# Side-chain replacements in an Fv against a DUF296 protein

The starting design was an antibody Fv modelled against a DUF296 domain-containing protein from a candidate division WOR-3 bacterium. All structures and effects here were computed from predicted interfaces, not measured. Numbering is sequential along each chain.

Target: MEIKKINSELFFIRLEKNEEIINSLKDFATKNKIKGAFFWGIGAGKDFLIGYYDLKKKKYLKRKIKKECEIVSFLGNISHGKNEIFVHTHIIIADKNFKIFGGHLFSAFVSVTLEIFLSKIKIKLKRQPFPEIGLNLITFKKYHQ

Starting design: VH: EVQLVESGGGLVQPGGSLRLSCAASGFTLSDYIMHWVRQAPGKGLEWVASIFPLADYTSYADSVKGRFTISADTSKNTAYLQMNSLRAEDTAVYYCAREFSQGFEYWGQGTLVTVSS VL: DIQMTQSPSSLSASVGDRVTITCRASQSIYSSLAWYQQKPGKAPKLLIYSASILQSGVPSRFSGSRSGTDFTLTISSLQPEDFATYYCQQKYTTQATFGQGTKVEIK

Folding the sequences together gives this model.
């Protein structure tokens, strides 16, 4: 990966071919002690694992897309649970026939490049479990768990 | 703290089998790309295999394809290397490692495998 | 497979010397290169990742650079604790490969 700190609150991050996208952002956040962030990017990827959250079942429906695709929309946030960093990412991709897929990104690899701008958030973004939803959500309210 | 602890090494005859274990703590193993790297006595480092359990990916060095199988048990937070049809040239210290930005940040202490008559 | 040709295979230097170790990739790997230090009987330690980014906790006398397919590890002022073997490693493909190593001996 290539990293450029543009200013105190903004980074440019370029992921290179065969880097895994989610772990690369977790690694960046850990090394740079990111309290919270949001990010945007464009590029190309392969071997996508995307999901759709079924609220009734409290489960993700997952889909594998193994082909190389354009990453036409890539956005998310970085936040913290009790003992972990959350990289919450949604993606829109297009194949060589311009067919579109999208969803929650669990994993993908860079096929050419992925260019990311990341904006830091001055406070620690915290996630807590919401059992009625079945997900860890960003909240600024105190929860007694 | 992130820790990796290898086990299962020992003395084995040519053609024999061993299963190595890499017990992970301080992180969820299935979310990361894990590797086995070996080092023959007095020699350099050689990558052996990798696994990314979340994405159901494995990869092998040509020298071990068809003989070695990498796997993971998410309930035990443990990766495995099943080594079959062992040869004298497989004699090495075997390390497990966790990938970080295409490098290997966390390493175990290693476990010695000796293939000898 | 991508071959990593590391040079020299060994060197002797005095405390305070500037030490340079090189790795050449058999094809373009962009910045997908890491450097490791290994002391006898120990696991390797990551020094540099992404060709030039210093790992947390590694002294600033270590640096990495890239020129095309040539990669350089530099120790600006060699210290007694830097006596070790150094390896480069690529993972541009799913087939990771290491250089053969450079043994640094203090004179």
């Amino acid at each position: 990966m290539e990293i450029k700190k543009i200013n105190s609150e903004l980074f440019f991050i370029r992921l290179e071919k065969n880097e895994e996208i989610i772990n690369s952002l977790k690694d960046f956040a850990t090394k740079n002690k990111i309290k919270g962030a949001f990010f945007w990017g464009i590029g190309a990827g392969k071997d996508f694992l995307i999901g759709y959250y079924d609220l009734k079942k409290k489960k993700y429906l997952k889909r594998k897309i193994k082909k190389e695709c354009e990453i036409v929309s890539f956005l998310g946030n970085i936040s913290h649970g009790k003992n972990e960093i959350f990289v919450h990412t949604h993606i829109i991709i297009a194949d060589k026939n311009f067919k579109i897929f999208g969803g929650h990104l669990f994993s993908a690899f860079v096929s050419v490049t992925l260019e990311i701008f990341l904006s830091k958030i001055k406070i620690k973004l915290k996630r807590q479990p919401f059992p009625e939803i079945g997900l860890n959500l960003i909240t600024f309210k105190k929860y007694h768990q | 703290e992130v820790q990796l602890v290898e086990s299962g090494g020992g003395l084995v005859q040519p053609g024999g089998s061993l299963r190595l274990s890499c017990a992970a703590s301080g992180f969820t193993l299935s979310d990361y790309i894990m590797h086995w790297v070996r080092q023959a006595p007095g020699k350099g480092l050689e990558w052996v295999a990798s696994i990314f359990p979340l994405a159901d990916y494995t990869s092998y060095a040509d020298s071990v394809k068809g003989r070695f199988t990498i796997s993971a048990d998410t309930s035990k937070n443990t990766a495995y290397l099943q080594m079959n049809s062992l040869r004298a040239e497989d004699t090495a210290v075997y390390y497990c490692a966790r990938e970080f930005s295409q490098g290997f940040e966390y390493w175990g202490q290693g476990t010695l495998v000796t293939v000898s008559s | 497979d991508i071959q990593m040709t590391q040079s020299p295979s060994s060197l002797s230097a005095s405390v305070g010397d500037r030490v340079t170790i090189t790795c050449r990739a058999s094809q373009s790997i962009y910045s997908s290169l890491a450097w490791y230090q290994q002391k006898p009987g120990k696991a390797p330690k990551l020094l540099i990742y992404s060709a030039s980014i210093l790992q947390s906790g590694v002294p600033s006398r270590f640096s990495g650079s890239r020129s095309g397919t040539d990669f350089t590890l530099t120790i600006s002022s060699l210290q007694p604790e830097d006596f070790a073997t150094y390896y480069c490693q690529q993972k541009y493909t799913t087939q990771a490969t290491f250089g053969q190593g450079t043994k640094v001996e203090i004179k």

CDR-H2 lay on the target strands carrying L49, K64, S107 and F109. CDR-H1 and CDR-H3 met the target helix bearing N23, D27 and K31, while CDR-H3 and VL shared the target loop from E16 to E19.

## The target's N-terminus and acidic loop

The replacement VL S50->I removed a serine that hydrogen-bonded to the backbone of target M1. Predicted affinity decreased sharply. The variant could not be placed reliably, perhaps because isoleucine is bulkier and lacks a hydroxyl.

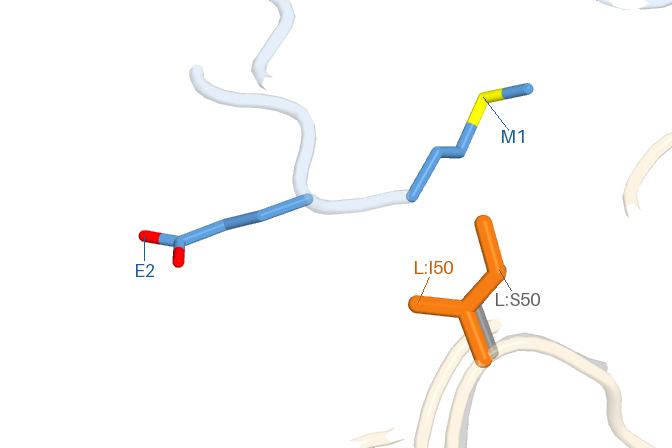
VL S50->I overlaid on the earlier pose near target M1 and E2, with the old side chain gray, the new one orange and target residues blue. These views use one predicted model apiece and draw its polar contacts as dashes; the description keeps to bonds found in a majority of the models.

VH Q102->R changed a glutamine that lay against target E19 and hydrogen-bonded to the K17 backbone. The modelled interaction got stronger, and this variant became the running best. Arginine kept those contacts and added salt bridges to target E16 and E19. Matching the loop's negative charge probably outweighed nearby losses, including hydrogen bonds from VH S101 and VL S32.

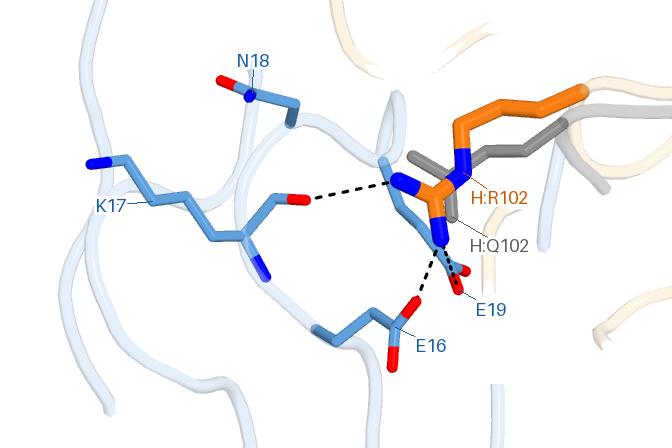
VH Q102->R with target E16, K17, N18 and E19.

## The strands, the helix and the adjoining loop

VH A55->Q lengthened an alanine that only grazed target K64 and S107. Predicted affinity increased, and the replacement was kept. Glutamine hydrogen-bonded to target S107 and the D47 backbone and rested against S107 and F109. Its reach and polar tip likely made up for some packing lost by VH F52 and L54.

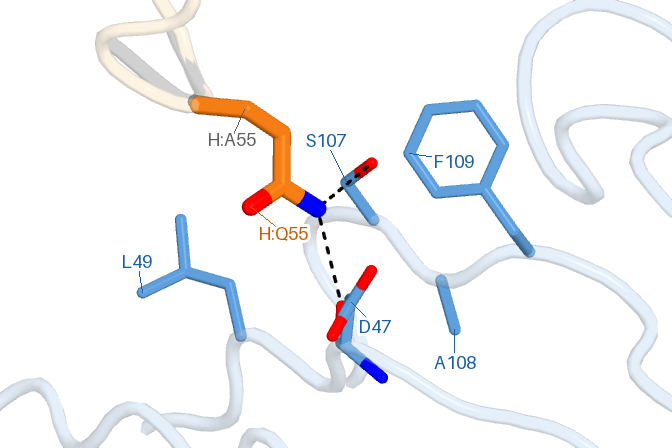
VH A55->Q with target D47, L49, S107 and F109.

VH I33->V and VH S101->I came together. The isoleucine had been brushing target F109, and the serine target M1 and D27. The predicted effect was negative. VH V33 had no lasting contact, while VH I101 nestled against target M1, S24 and D27. Target K31 gained VL I53 as a partner but lost VH F100, VH E105 and VL Q55. That rearrangement may have been costly, though neither replacement can be blamed alone.

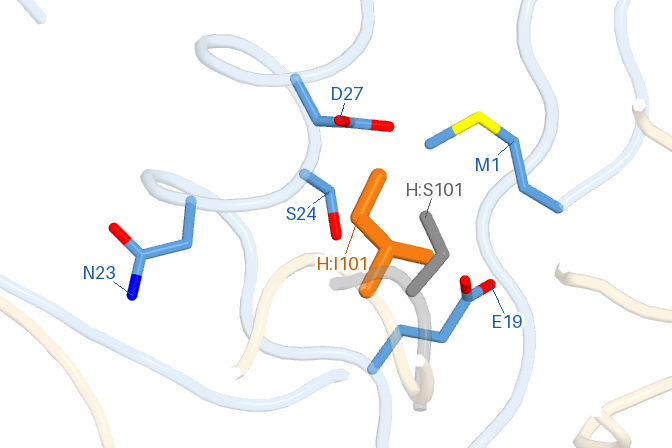
VH S101->I with target M1, S24 and D27.

VL Y92->L altered a residue whose backbone hydrogen-bonded to target N18. The modelled interaction got weaker. Leucine preserved that bond, so the contacts do not explain the decline.

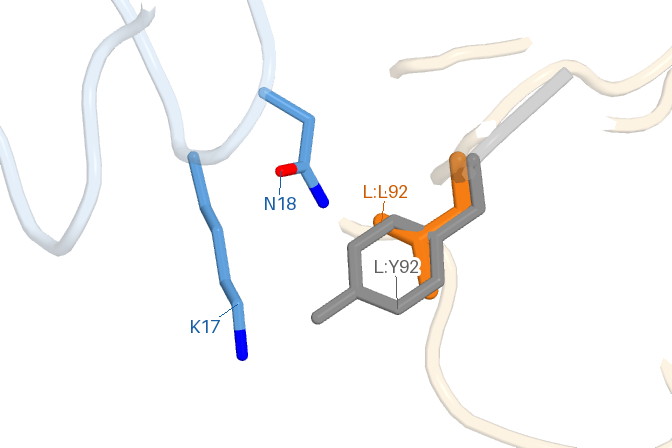
VL Y92->L with target K17 and N18.

VH R102->K exchanged the arginine that paired with target E16, bonded to the K17 backbone and touched E19. It was expected to reduce affinity greatly, and no dependable binding arrangement emerged. Lysine is also positive, so the site probably needed arginine's flat guanidinium group, which can donate hydrogen bonds in several directions.

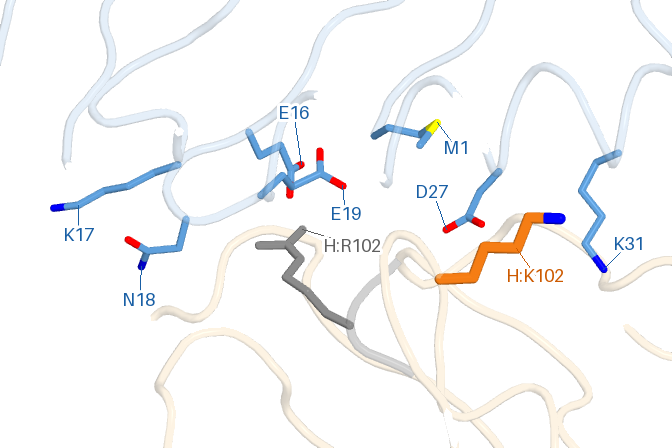
VH R102->K overlaid on the earlier pose near target E16, K17 and E19.

VH Y57->R replaced a tyrosine with no consistent target contact. The predicted effect was positive, giving a new running best. Arginine formed a salt bridge with target D47 and lay against F109. These gains apparently outweighed a new close approach between the like charges of VH E105 and target D27.

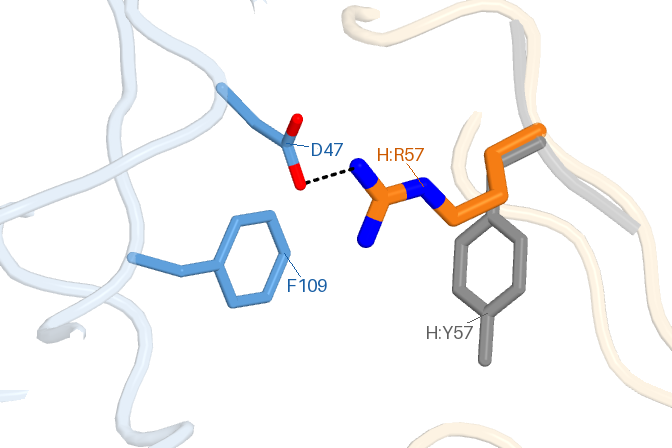
VH Y57->R with target D47 and F109.

## CDR-H1, CDR-H3 and their surroundings

In VH D31->T, the original aspartate hydrogen-bonded through its backbone to target N23. Predicted affinity was essentially unchanged, and aspartate stayed. Threonine made the same bond, which needs no particular side chain. A salt bridge from VH D56 to target K64 also appeared, without evident benefit.

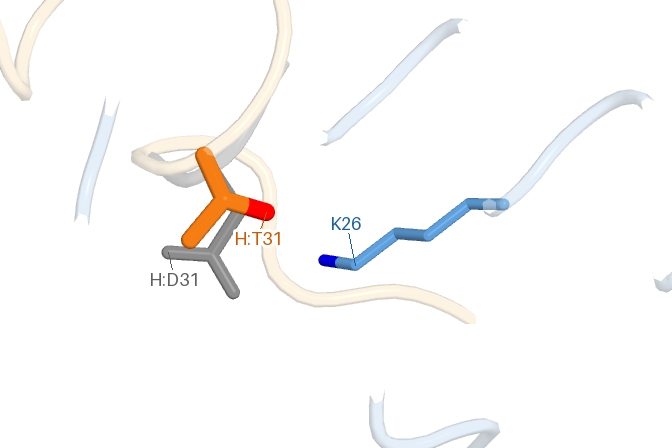
VH D31->T with target K26.

VH R102->T shortened the side chain that engaged target E16, K17 and E19. The modelled interaction got much weaker, and the Fv's position became uncertain. Threonine presumably had neither the reach nor the charge for this acidic loop.

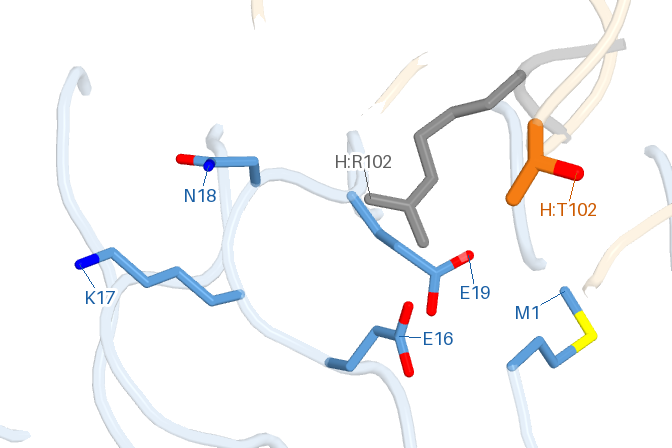
VH R102->T overlaid on the earlier pose near target E16, K17 and E19.

Another variant combined VH R102->N, at the same loop contacts, with VL S50->V, where serine now only skimmed target M1. The predicted effect was strongly negative, leaving no trustworthy pose to inspect. Losing arginine's salt bridge or serine's small polar side chain could each have contributed, since other replacements at both positions had fared badly alone.

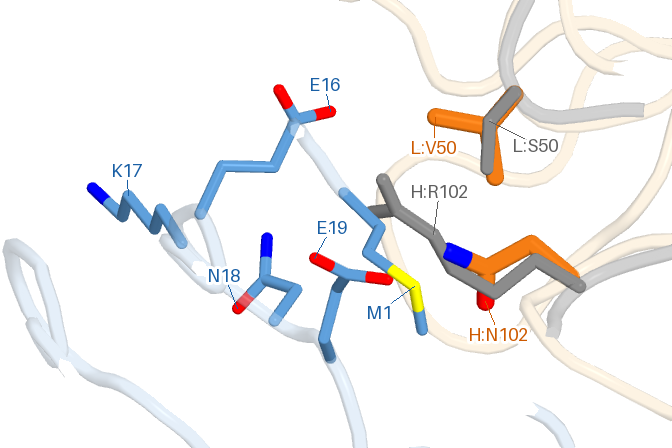
VH R102->N and VL S50->V overlaid on the earlier pose near target M1, E16, K17 and E19.

VH F100->Y added a hydroxyl to a ring resting on target K26 and D27. Predicted affinity decreased. Yet tyrosine kept that packing, reached target K31, and hydrogen-bonded to T30 and the K26 and D27 backbones. The contacts do not account for the result, although the new bonds may not have repaid the cost of stripping water from the hydroxyl.

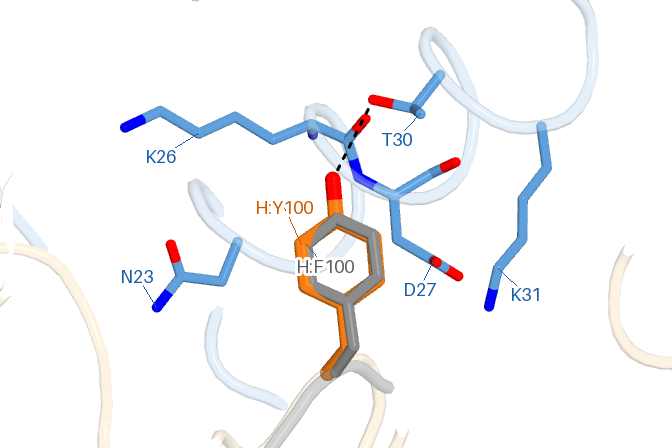
VH F100->Y with target K26, D27, T30 and K31.

VH D31->W put a large ring on the residue whose backbone bonded to target N23. The predicted effect was neutral, and the running best stood. Tryptophan retained the bond and leaned on target E84, a contact that seemed to add little.

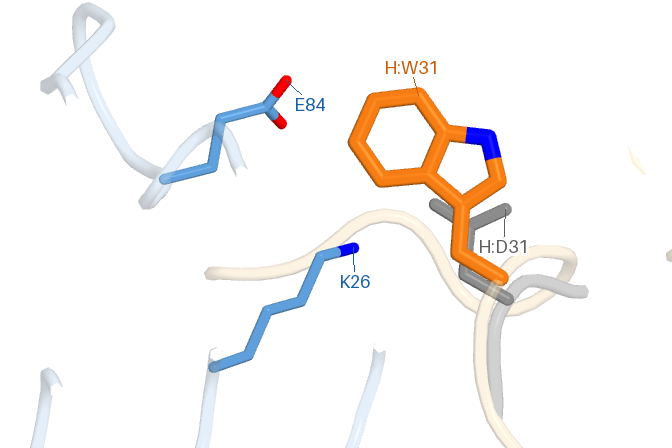
VH D31->W with target K26 and E84.

VH D31->A instead trimmed this partner of target N23 to a methyl side chain. The modelled interaction stayed about as strong, and alanine was not adopted. The bond survived again, suggesting that this position contributed mainly through its backbone.

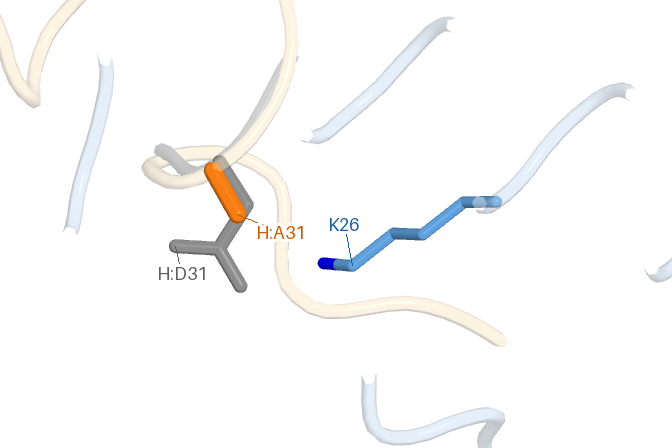
VH D31->A with target K26.

## CDR-H2 and the contacts along the helix

VH L54->I was paired with VH E105->K. The leucine had touched target L49, and the glutamate sat near the like charge of target D27. The pair was expected to enhance affinity, and both entered the running best. VH I54 settled against target F106, while VH K105 lightly touched T30. VH Y32 gained contact with target K26, and VL Y49 lost its packing against K31. Relief of repulsion and a better hydrophobic fit are both plausible causes, but no variant separated them.

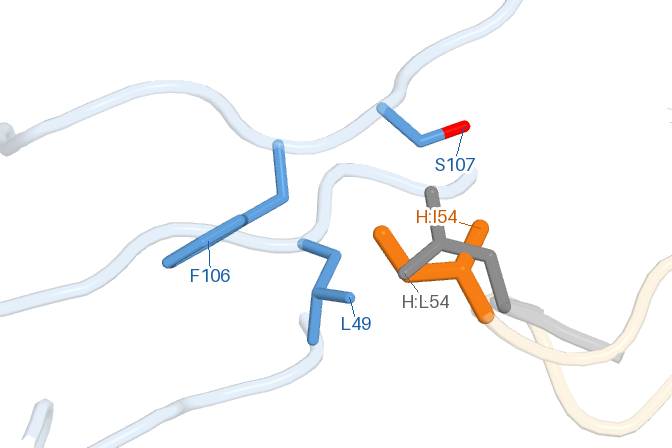
VH L54->I with target L49, F106 and S107.

VH F100->G and VL Y49->Q removed a ring lying on target D27 and a framework ring grazing target K31, respectively. Predicted affinity decreased steeply. Glycine scarcely reached D27, and glutamine held no stable contact. VH Y32, Q55 and R102 also lost some packing, though other residues gained some. Losing aromatic bulk may have loosened the interface, but each replacement's share is unknown.

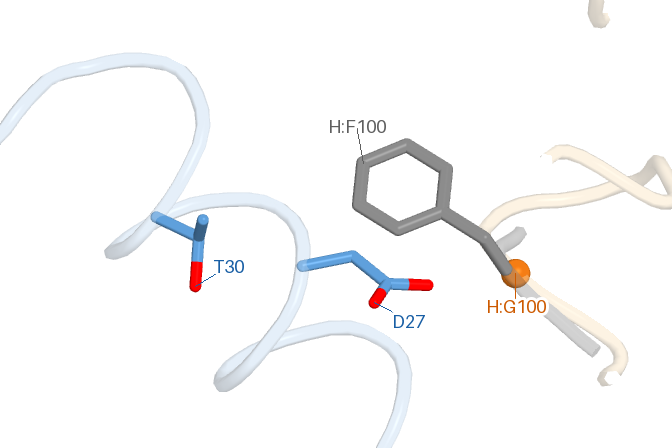
VH F100->G with target D27 and T30.

VL L54->V changed a residue whose backbone hydrogen-bonded to target K31. Predicted affinity held about level, and leucine remained. Valine kept the bond, probably because it did not depend on the side chain.

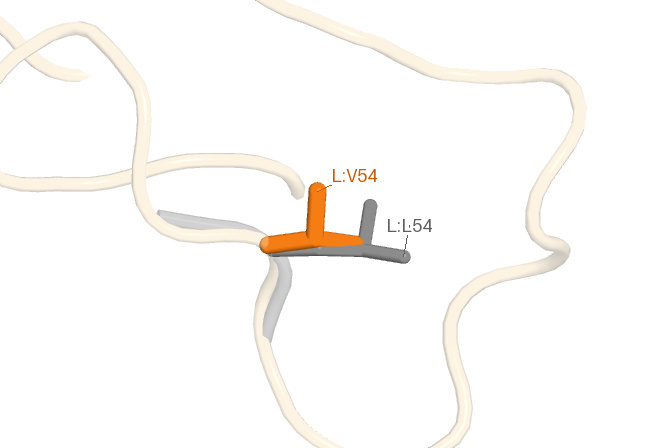
VL L54->V, with no target residue near enough to be drawn.

VH F52->Y added a hydroxyl to the ring set against target E20 and F109. The modelled interaction was much the same, so phenylalanine was retained. Tyrosine preserved the packing and hydrogen-bonded to target S107, perhaps merely trading a bond to water for one to protein.

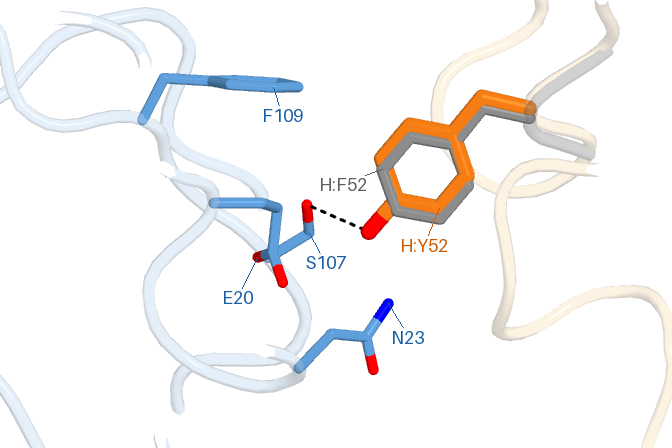
VH F52->Y with target E20, S107 and F109.

## The interface as a whole

The best design overall carried VH L54->I, A55->Q, Y57->R, Q102->R and E105->K, with VL unchanged. Its predicted affinity was far higher than that of the starting design, and its interface was modelled with confidence.

Final design: VH: EVQLVESGGGLVQPGGSLRLSCAASGFTLSDYIMHWVRQAPGKGLEWVASIFPIQDRTSYADSVKGRFTISADTSKNTAYLQMNSLRAEDTAVYYCAREFSRGFKYWGQGTLVTVSS VL: DIQMTQSPSSLSASVGDRVTITCRASQSIYSSLAWYQQKPGKAPKLLIYSASILQSGVPSRFSGSRSGTDFTLTISSLQPEDFATYYCQQKYTTQATFGQGTKVEIK

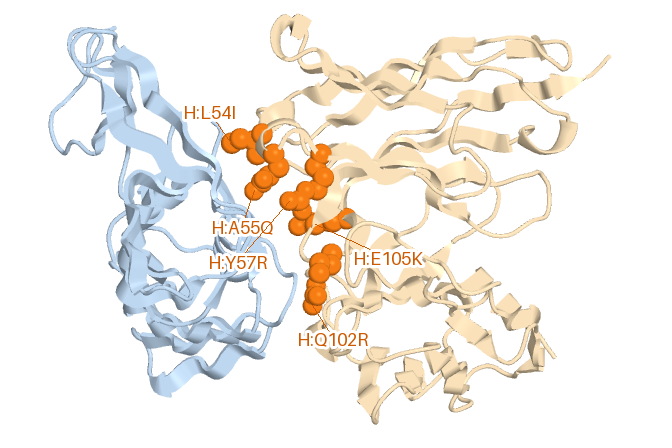
The final complex, with the target pale blue, the binder pale orange and side chains that differ from the start as orange spheres.

The predictions favored arginines facing the target's acidic residues: VH R102 at E16 and E19, and VH R57 at D47. By the target strands, they favored a long polar side chain, VH Q55, reaching S107 and the D47 backbone, and accepted phenylalanine or tyrosine at VH 52 against F109. Along the helix, they preferred phenylalanine to tyrosine at VH 100. VH I54 and K105 were favored as a pair, which put a hydrophobic group on target F106 and removed a negative charge near D27.

VH 31 and VL 54 bonded through their backbones and tolerated the replacements tried, with no clear predicted gain. The predictions argued against giving up VH R102, even for lysine, against a branched hydrophobic residue in place of VL S50, and against leucine in place of VL Y92. They also disfavored combining VH V33 with I101, and removing the rings of VH F100 and VL Y49 together.